Target, an ABC transporter ATP-binding protein: MSADLLELRNIRVAYGRAQVLRGISLTMAAGSIVTVIGANGAGKTTLLNAIMGVIPVSGTILYDGMPMPASIEARVAAGLSLVPERRELFATMSVEDNIELGGFLRPAAERLVTRQMLYERFPRLAERRKQLAGTLSGGERQMLALARALMSRPRLLLLDEPSLGLAPRIVIDILEIVSELRKTGVSILLVEQNARAALEIADHGYLVELGEIRRSGPASQLSHDPALMESYLGLMPQ

Starting minibinder: DKERRKELAKKLKEELKEFNPEVEEEVREEVEDEDLSEEEVEEIIKFGKSAFGAEFTIYLIILEKLINQ

All structures and binding effects described here are predicted by computation, and none has been measured.

## Trial 1: Ala51Leu

The Ala51Leu variant is set against the starting design, and its predicted binding is indistinguishable. Binder Ala51 lies in a loop that only grazes target Val54 and Ile55. Leucine offers these nonpolar residues more surface, but the variant's pose is too uncertain to show whether it reaches them. The change is dropped.

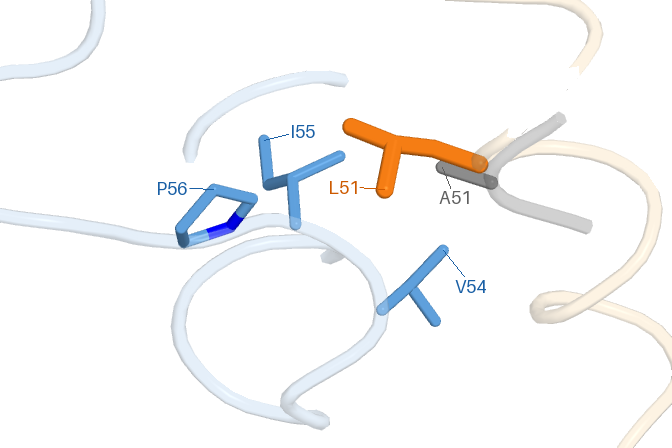
Ala51Leu near target Val54, Ile55 and Pro56, with the old side chain in gray, the new one in orange and target residues in blue. In every panel, a dashed line is a polar contact in that particular model; the discussion ignores those that don't recur across predictions.

## Trial 2: Ile44Trp

Carrying Ile44Trp, the modelled complex appears as stable as the starting one. Binder Ile44, in helix 3, brushes target Tyr15, and the bulkier tryptophan finds no lasting partner. Elsewhere, gains such as backbone hydrogen bonds from binder Ala54 and Glu55 to target Glu88 may offset lost packing on target Ile72, Phe90 and Met93. Isoleucine stays.

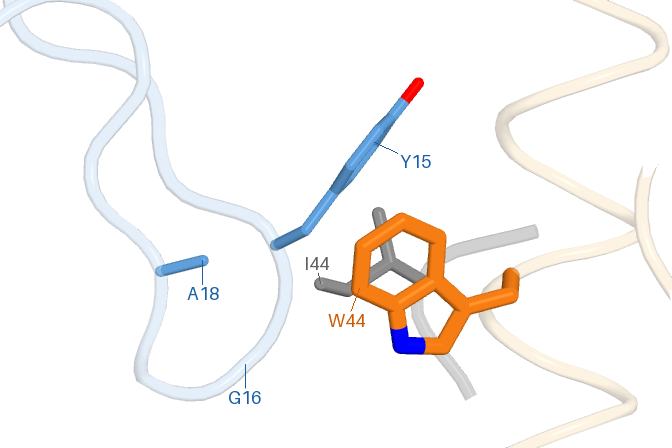
Ile44Trp beside target Tyr15, Gly16 and Ala18.

## Trial 3: Leu12Ile and Phe47Asp

Once Leu12Ile and Phe47Asp are made, the predicted interaction is preserved. Binder Leu12, in helix 1, packs against target Phe90 and Leu101, while binder Phe47, in helix 3, rests on target Tyr15. Isoleucine remains hydrophobic, but aspartate trades an aromatic ring for a charge. Without a reliable pose, this tolerance is unexplained. Neither change is kept.

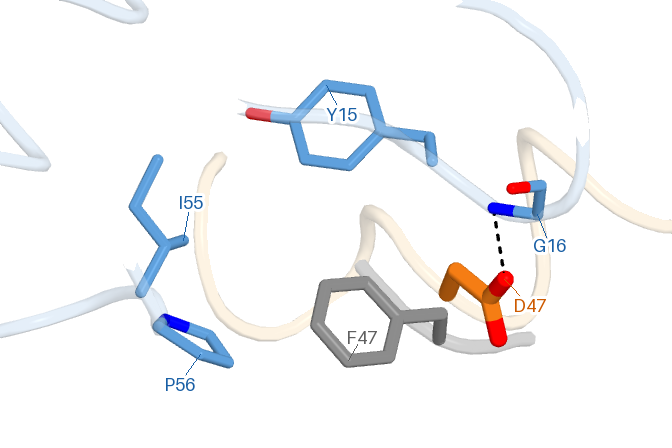
Phe47Asp with target Tyr15, Gly16, Ile55 and Pro56.

## Trial 4: Ala51Gln and Ile58Leu

The variant with Ala51Gln and Ile58Leu is predicted to bind about as well as the starting design. Binder residue 51 exchanges marginal contact with target Val54 and Ile55 for equally marginal contact with target Thr45 and Asn49. In helix 4, binder Ile58 packs on target Ile72 and Val76, whereas leucine meets Val76 and Leu105. This nonpolar patch seems to accept either shape. The pair is not retained.

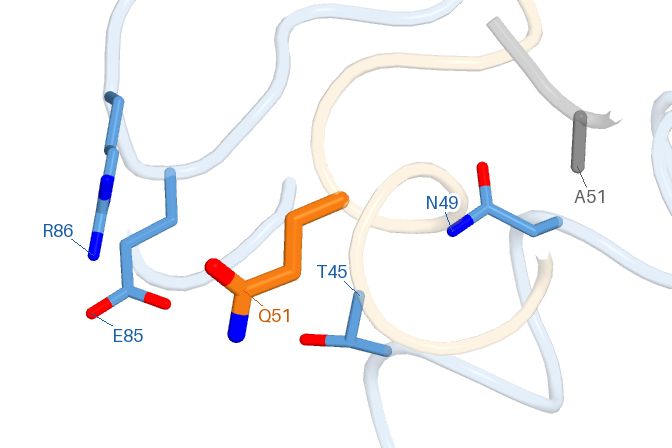
Ala51Gln near target Thr45, Asn49, Glu85 and Arg86, with the old binder laid onto the new pose.

## Trial 5: Ile58Asn

Carrying Ile58Asn, the complex is predicted to be less stable than the starting one. No dependable pose emerges, but a polar amide is a poor match for target Ile72 and Val76, which the binder's isoleucine covers. Together with the tolerance of leucine, this suggests that position 58 needs a hydrophobic side chain. Ile58 remains.

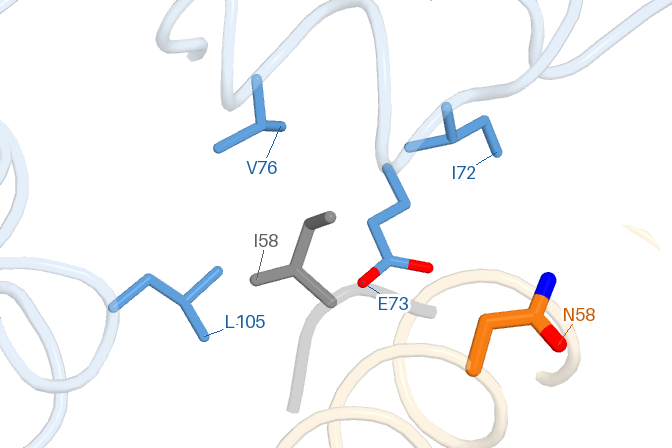
Ile58Asn, laid onto the earlier pose, among target Ile72, Glu73, Val76 and Leu105.

## Trial 6: Glu15Arg and Phe47Ile

Once Glu15Arg and Phe47Ile are made, the modelled interaction is undermined. Binder Glu15, in helix 1, packs on target Phe90, Thr92 and Met93, and hydrogen-bonds to Thr92 and the backbone of Ala91 and Thr92. Arginine cannot accept hydrogen bonds as a carboxylate does. Phe47Ile removes the ring resting on target Tyr15, a loss tolerated in trial 3. Glu15Arg is thus the likelier cause, although it is not isolated and the new pose is uncertain. Both are discarded.

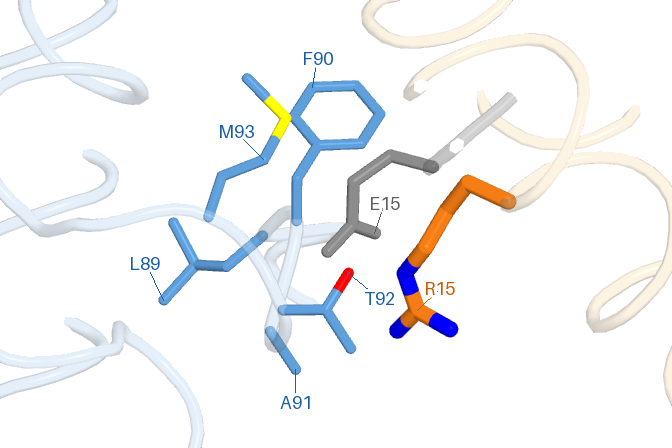
Glu15Arg at target Phe90, Ala91, Thr92 and Met93.

## Trial 7: Glu40Trp and Ala54Leu

The variant with Glu40Trp and Ala54Leu is set against the starting design, and its computed binding is inferior. Binder Glu40, in helix 3, forms a salt bridge with target Arg17 that tryptophan cannot make. Binder Ala54, in helix 4, sits against target Met52, where leucine may be too large. The variant cannot be placed reliably, and either change could be responsible. Neither is kept.

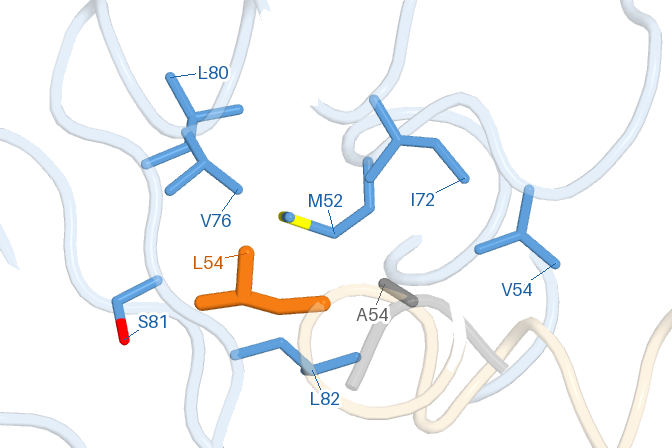
Ala54Leu, laid onto the earlier pose, near target Met52, Val54, Ile72 and Leu82.

## Trial 8: Arg4Met and Glu30Val

Carrying Arg4Met and Glu30Val, the modelled complex appears less stable than the starting one. Methionine lacks the charge with which binder Arg4, in helix 1, pairs with target Asp97. Binder Glu30 has no persistent target contact in the starting design, but valine may weaken helix 2, since β-branched residues favor helices less. The pose is unresolved and the effects cannot be separated. Both changes are dropped.

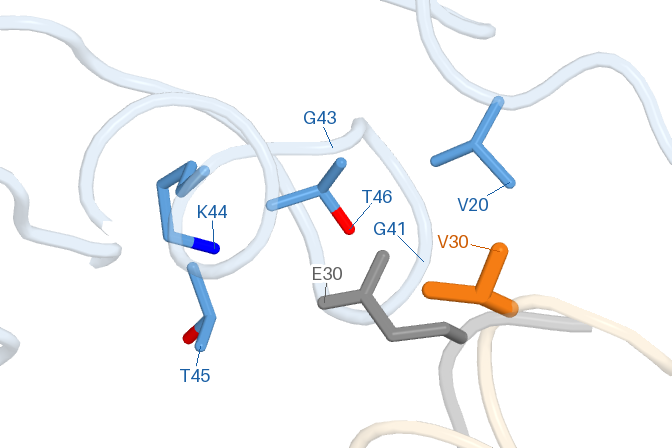
Glu30Val, laid onto the earlier pose, near target Val20, Gly43, Thr45 and Thr46.

## Trial 9: Glu26Gln and Leu36Val

Once Glu26Gln and Leu36Val are made, the predicted interaction is essentially unchanged. In helix 2, binder Glu26 forms a salt bridge with target Arg86, which the neutral glutamine merely skims. The binder's loop residue 36 loses its faint contact with target Arg17. Neither interaction seems essential, and the starting design remains the best so far.

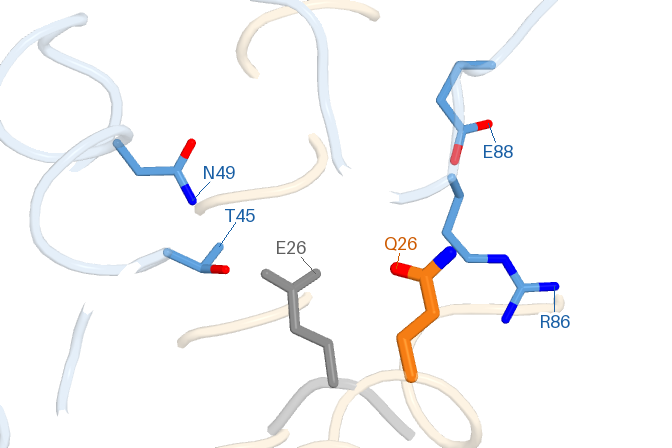
Glu26Gln with target Thr45, Asn49, Arg86 and Glu88.

## Trial 10: Ala51Leu and Phe52Arg

The variant with Ala51Leu and Phe52Arg is set against the starting design, and its predicted binding is far superior. Binder Leu51 only grazes target Val54 and Ile55, as alanine does. Next to it in the loop, Phe52 has no consistent target contact, while arginine lightly touches target Val54 and Ile72. Elsewhere, binder Glu26 now packs on target Thr45 and binder Val27 on target Tyr15, although binder Glu22 approaches the like-charged target Glu88.

Because Ala51Leu alone is neutral, the gain appears to require Arg52, by itself or with Leu51. The loop's slight contacts hardly explain so large an effect, and better seating of helix 2 may contribute. Both changes are carried forward.

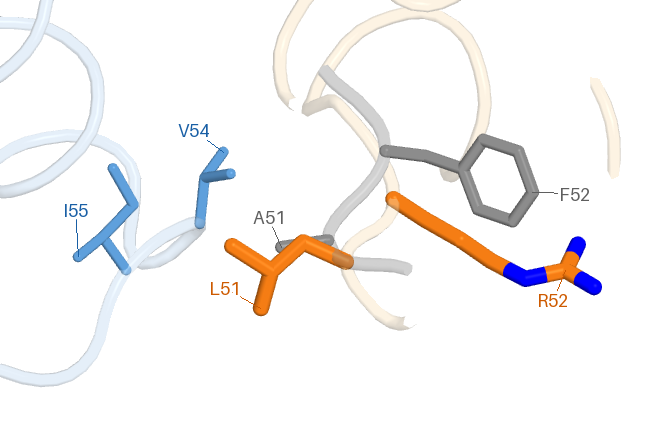
Ala51Leu and Phe52Arg beside target Val54 and Ile55.

## Trial 11: Tyr59His

Carrying Tyr59His, the modelled complex appears far less stable than the best design so far. Binder Tyr59, in helix 4, packs on target Phe90, Leu101 and Arg148 and hydrogen-bonds to Arg148. The variant has no trustworthy pose, but the shorter, more polar histidine probably cannot reproduce this combination of packing and hydrogen bonding. Tyrosine stays.

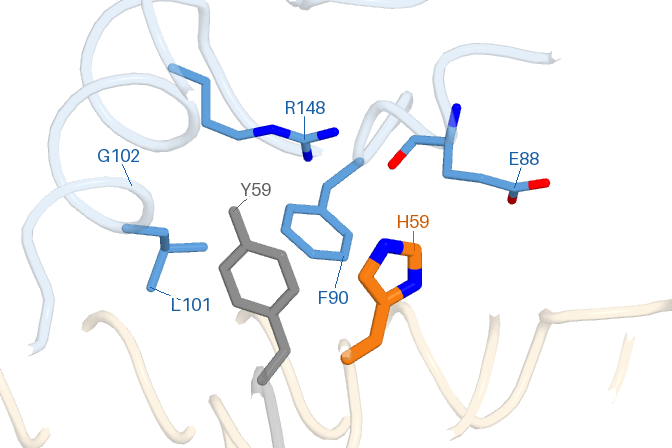
Tyr59His among target Glu88, Phe90, Leu101 and Arg148.

## Trial 12: Lys11Ala and Asn20Lys

Once Lys11Ala and Asn20Lys are made, the predicted interaction is severely undermined. Binder Lys11, in helix 1, packs on target Met93 and pairs with target Asp97, whereas alanine contacts only target Phe90. The binder's loop residue 20 loses its light touch on target Glu88. The pose shifts: binder Phe47 and Leu51 gain packing, but binder Arg4 loses a salt bridge with target Glu100. Weaker electrostatic anchoring of helix 1 is a plausible cause, though neither change is tested alone. Both are discarded.

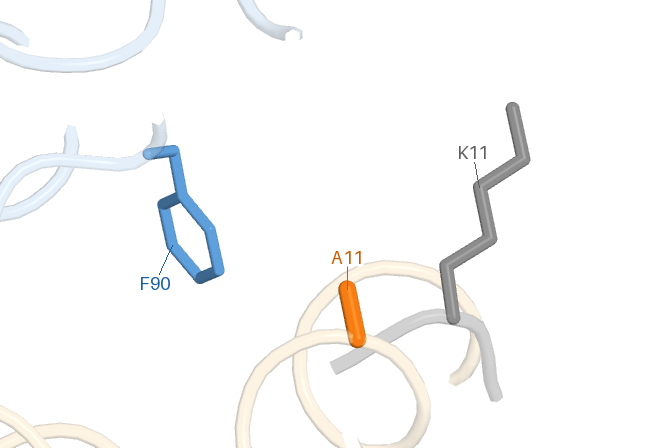
Lys11Ala near target Phe90, with the old binder laid onto the new pose.

## Trial 13: Thr57Ile and Tyr59Phe

The variant with Thr57Ile and Tyr59Phe is set against the best design so far, and its computed binding is far inferior. In helix 4, binder Thr57 packs on target Ile72, where isoleucine adds bulk. Phenylalanine keeps the ring of binder Tyr59 but lacks the hydroxyl for hydrogen bonding to target Arg148. Alongside Tyr59His, this suggests that both ring and hydroxyl matter, although the pose is uncertain and Thr57Ile may share the blame. Neither is retained.

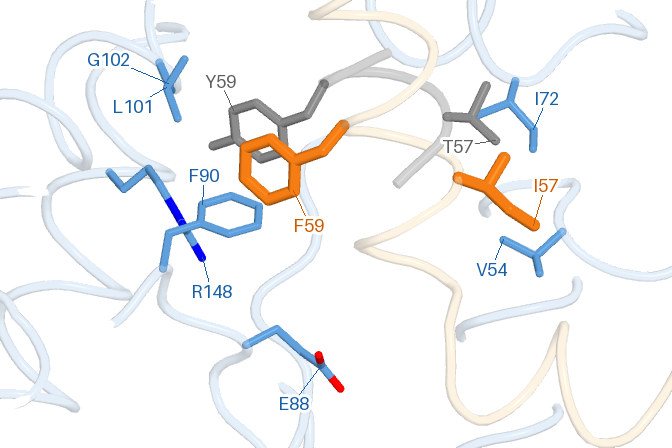
Thr57Ile and Tyr59Phe with target Ile72, Phe90, Leu101 and Arg148.

## Trial 14: Asp1Glu

Carrying Asp1Glu, the modelled complex appears more stable than the best design so far. Neither residue at the binder's N-terminus stays in contact with the target, so direct contacts do not explain the gain. Elsewhere, binder Glu30 gains a hydrogen bond to target Thr46 and binder Glu22 no longer lies close to target Glu88, while packing on target Phe90 by binder Leu16 and on target Gly16 by binder Ile44 is lost. The change is carried forward.

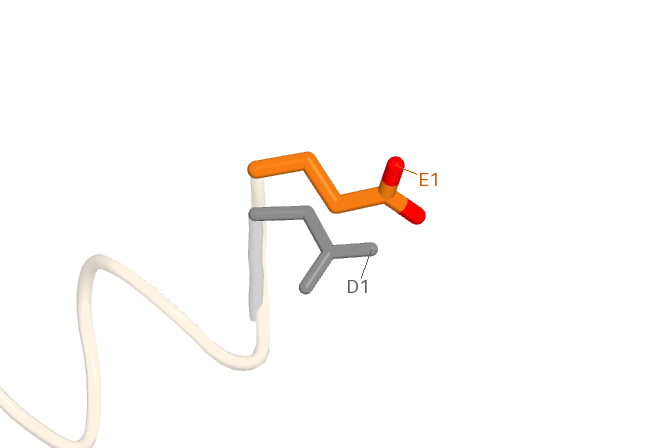
Asp1Glu, with no target residue close enough to be drawn.

## Trial 15: Glu34Met

Once Glu34Met is made, the predicted interaction is greatly weakened. Binder Glu34, in the loop after helix 2, packs on target Ala18, while methionine meets target Val20 instead. Binder Leu8 gains packing on target Met93 and Leu101, but binder Glu26 leaves target Thr45, and binder Val27 and Glu30 leave target Tyr15. The hydrophobic replacement seems to unseat helix 2, and it is rejected.

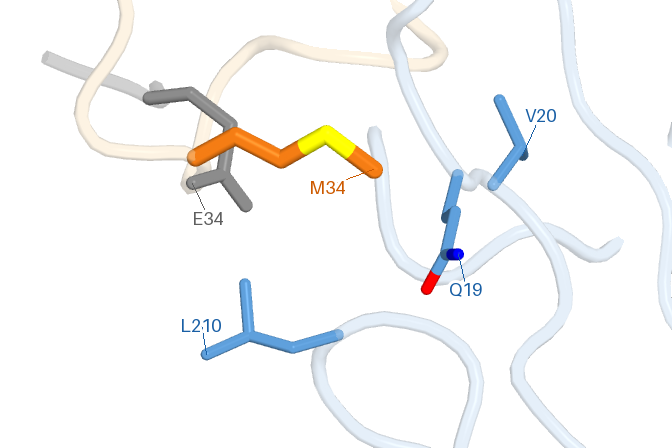
Glu34Met near target Gln19, Val20 and Leu210, with the old binder laid onto the new pose.

## The final design

The best design overall carries Asp1Glu, Ala51Leu and Phe52Arg. Its interface is modelled with confidence, and it is predicted to bind far better than the starting design.

Final sequence: EKERRKELAKKLKEELKEFNPEVEEEVREEVEDEDLSEEEVEEIIKFGKSLRGAEFTIYLIILEKLINQ

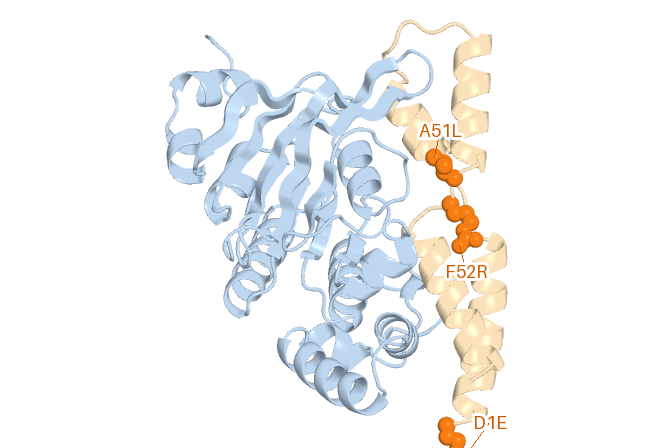
The final complex, with the target in pale blue, the binder in pale orange and the side chains that differ from the start as orange spheres.

## What the target favors

In binder helix 4, the predictions favor tyrosine at 59, against target Phe90, Leu101 and Arg148, and an aliphatic residue at 58, against target Val76 and its neighbors. In helix 1, they favor Arg4 and Lys11 facing target Asp97, and Glu15 accepting hydrogen bonds at target Ala91 and Thr92. Glu40 opposite target Arg17 and a small residue at 54 also seem worth keeping, although the evidence for these and for helix 1 comes from paired changes.

The computed gains arise at positions with little or no direct contact, with Leu51 and Arg52 together and then Glu1. Both gains accompany new contacts from binder helix 2, which ends up lying along target Tyr15, Thr45 and Thr46. The predictions argue against replacing binder Tyr59, placing a polar residue at 58, removing or reversing the interface charges of helix 1, and exchanging Glu34 for methionine.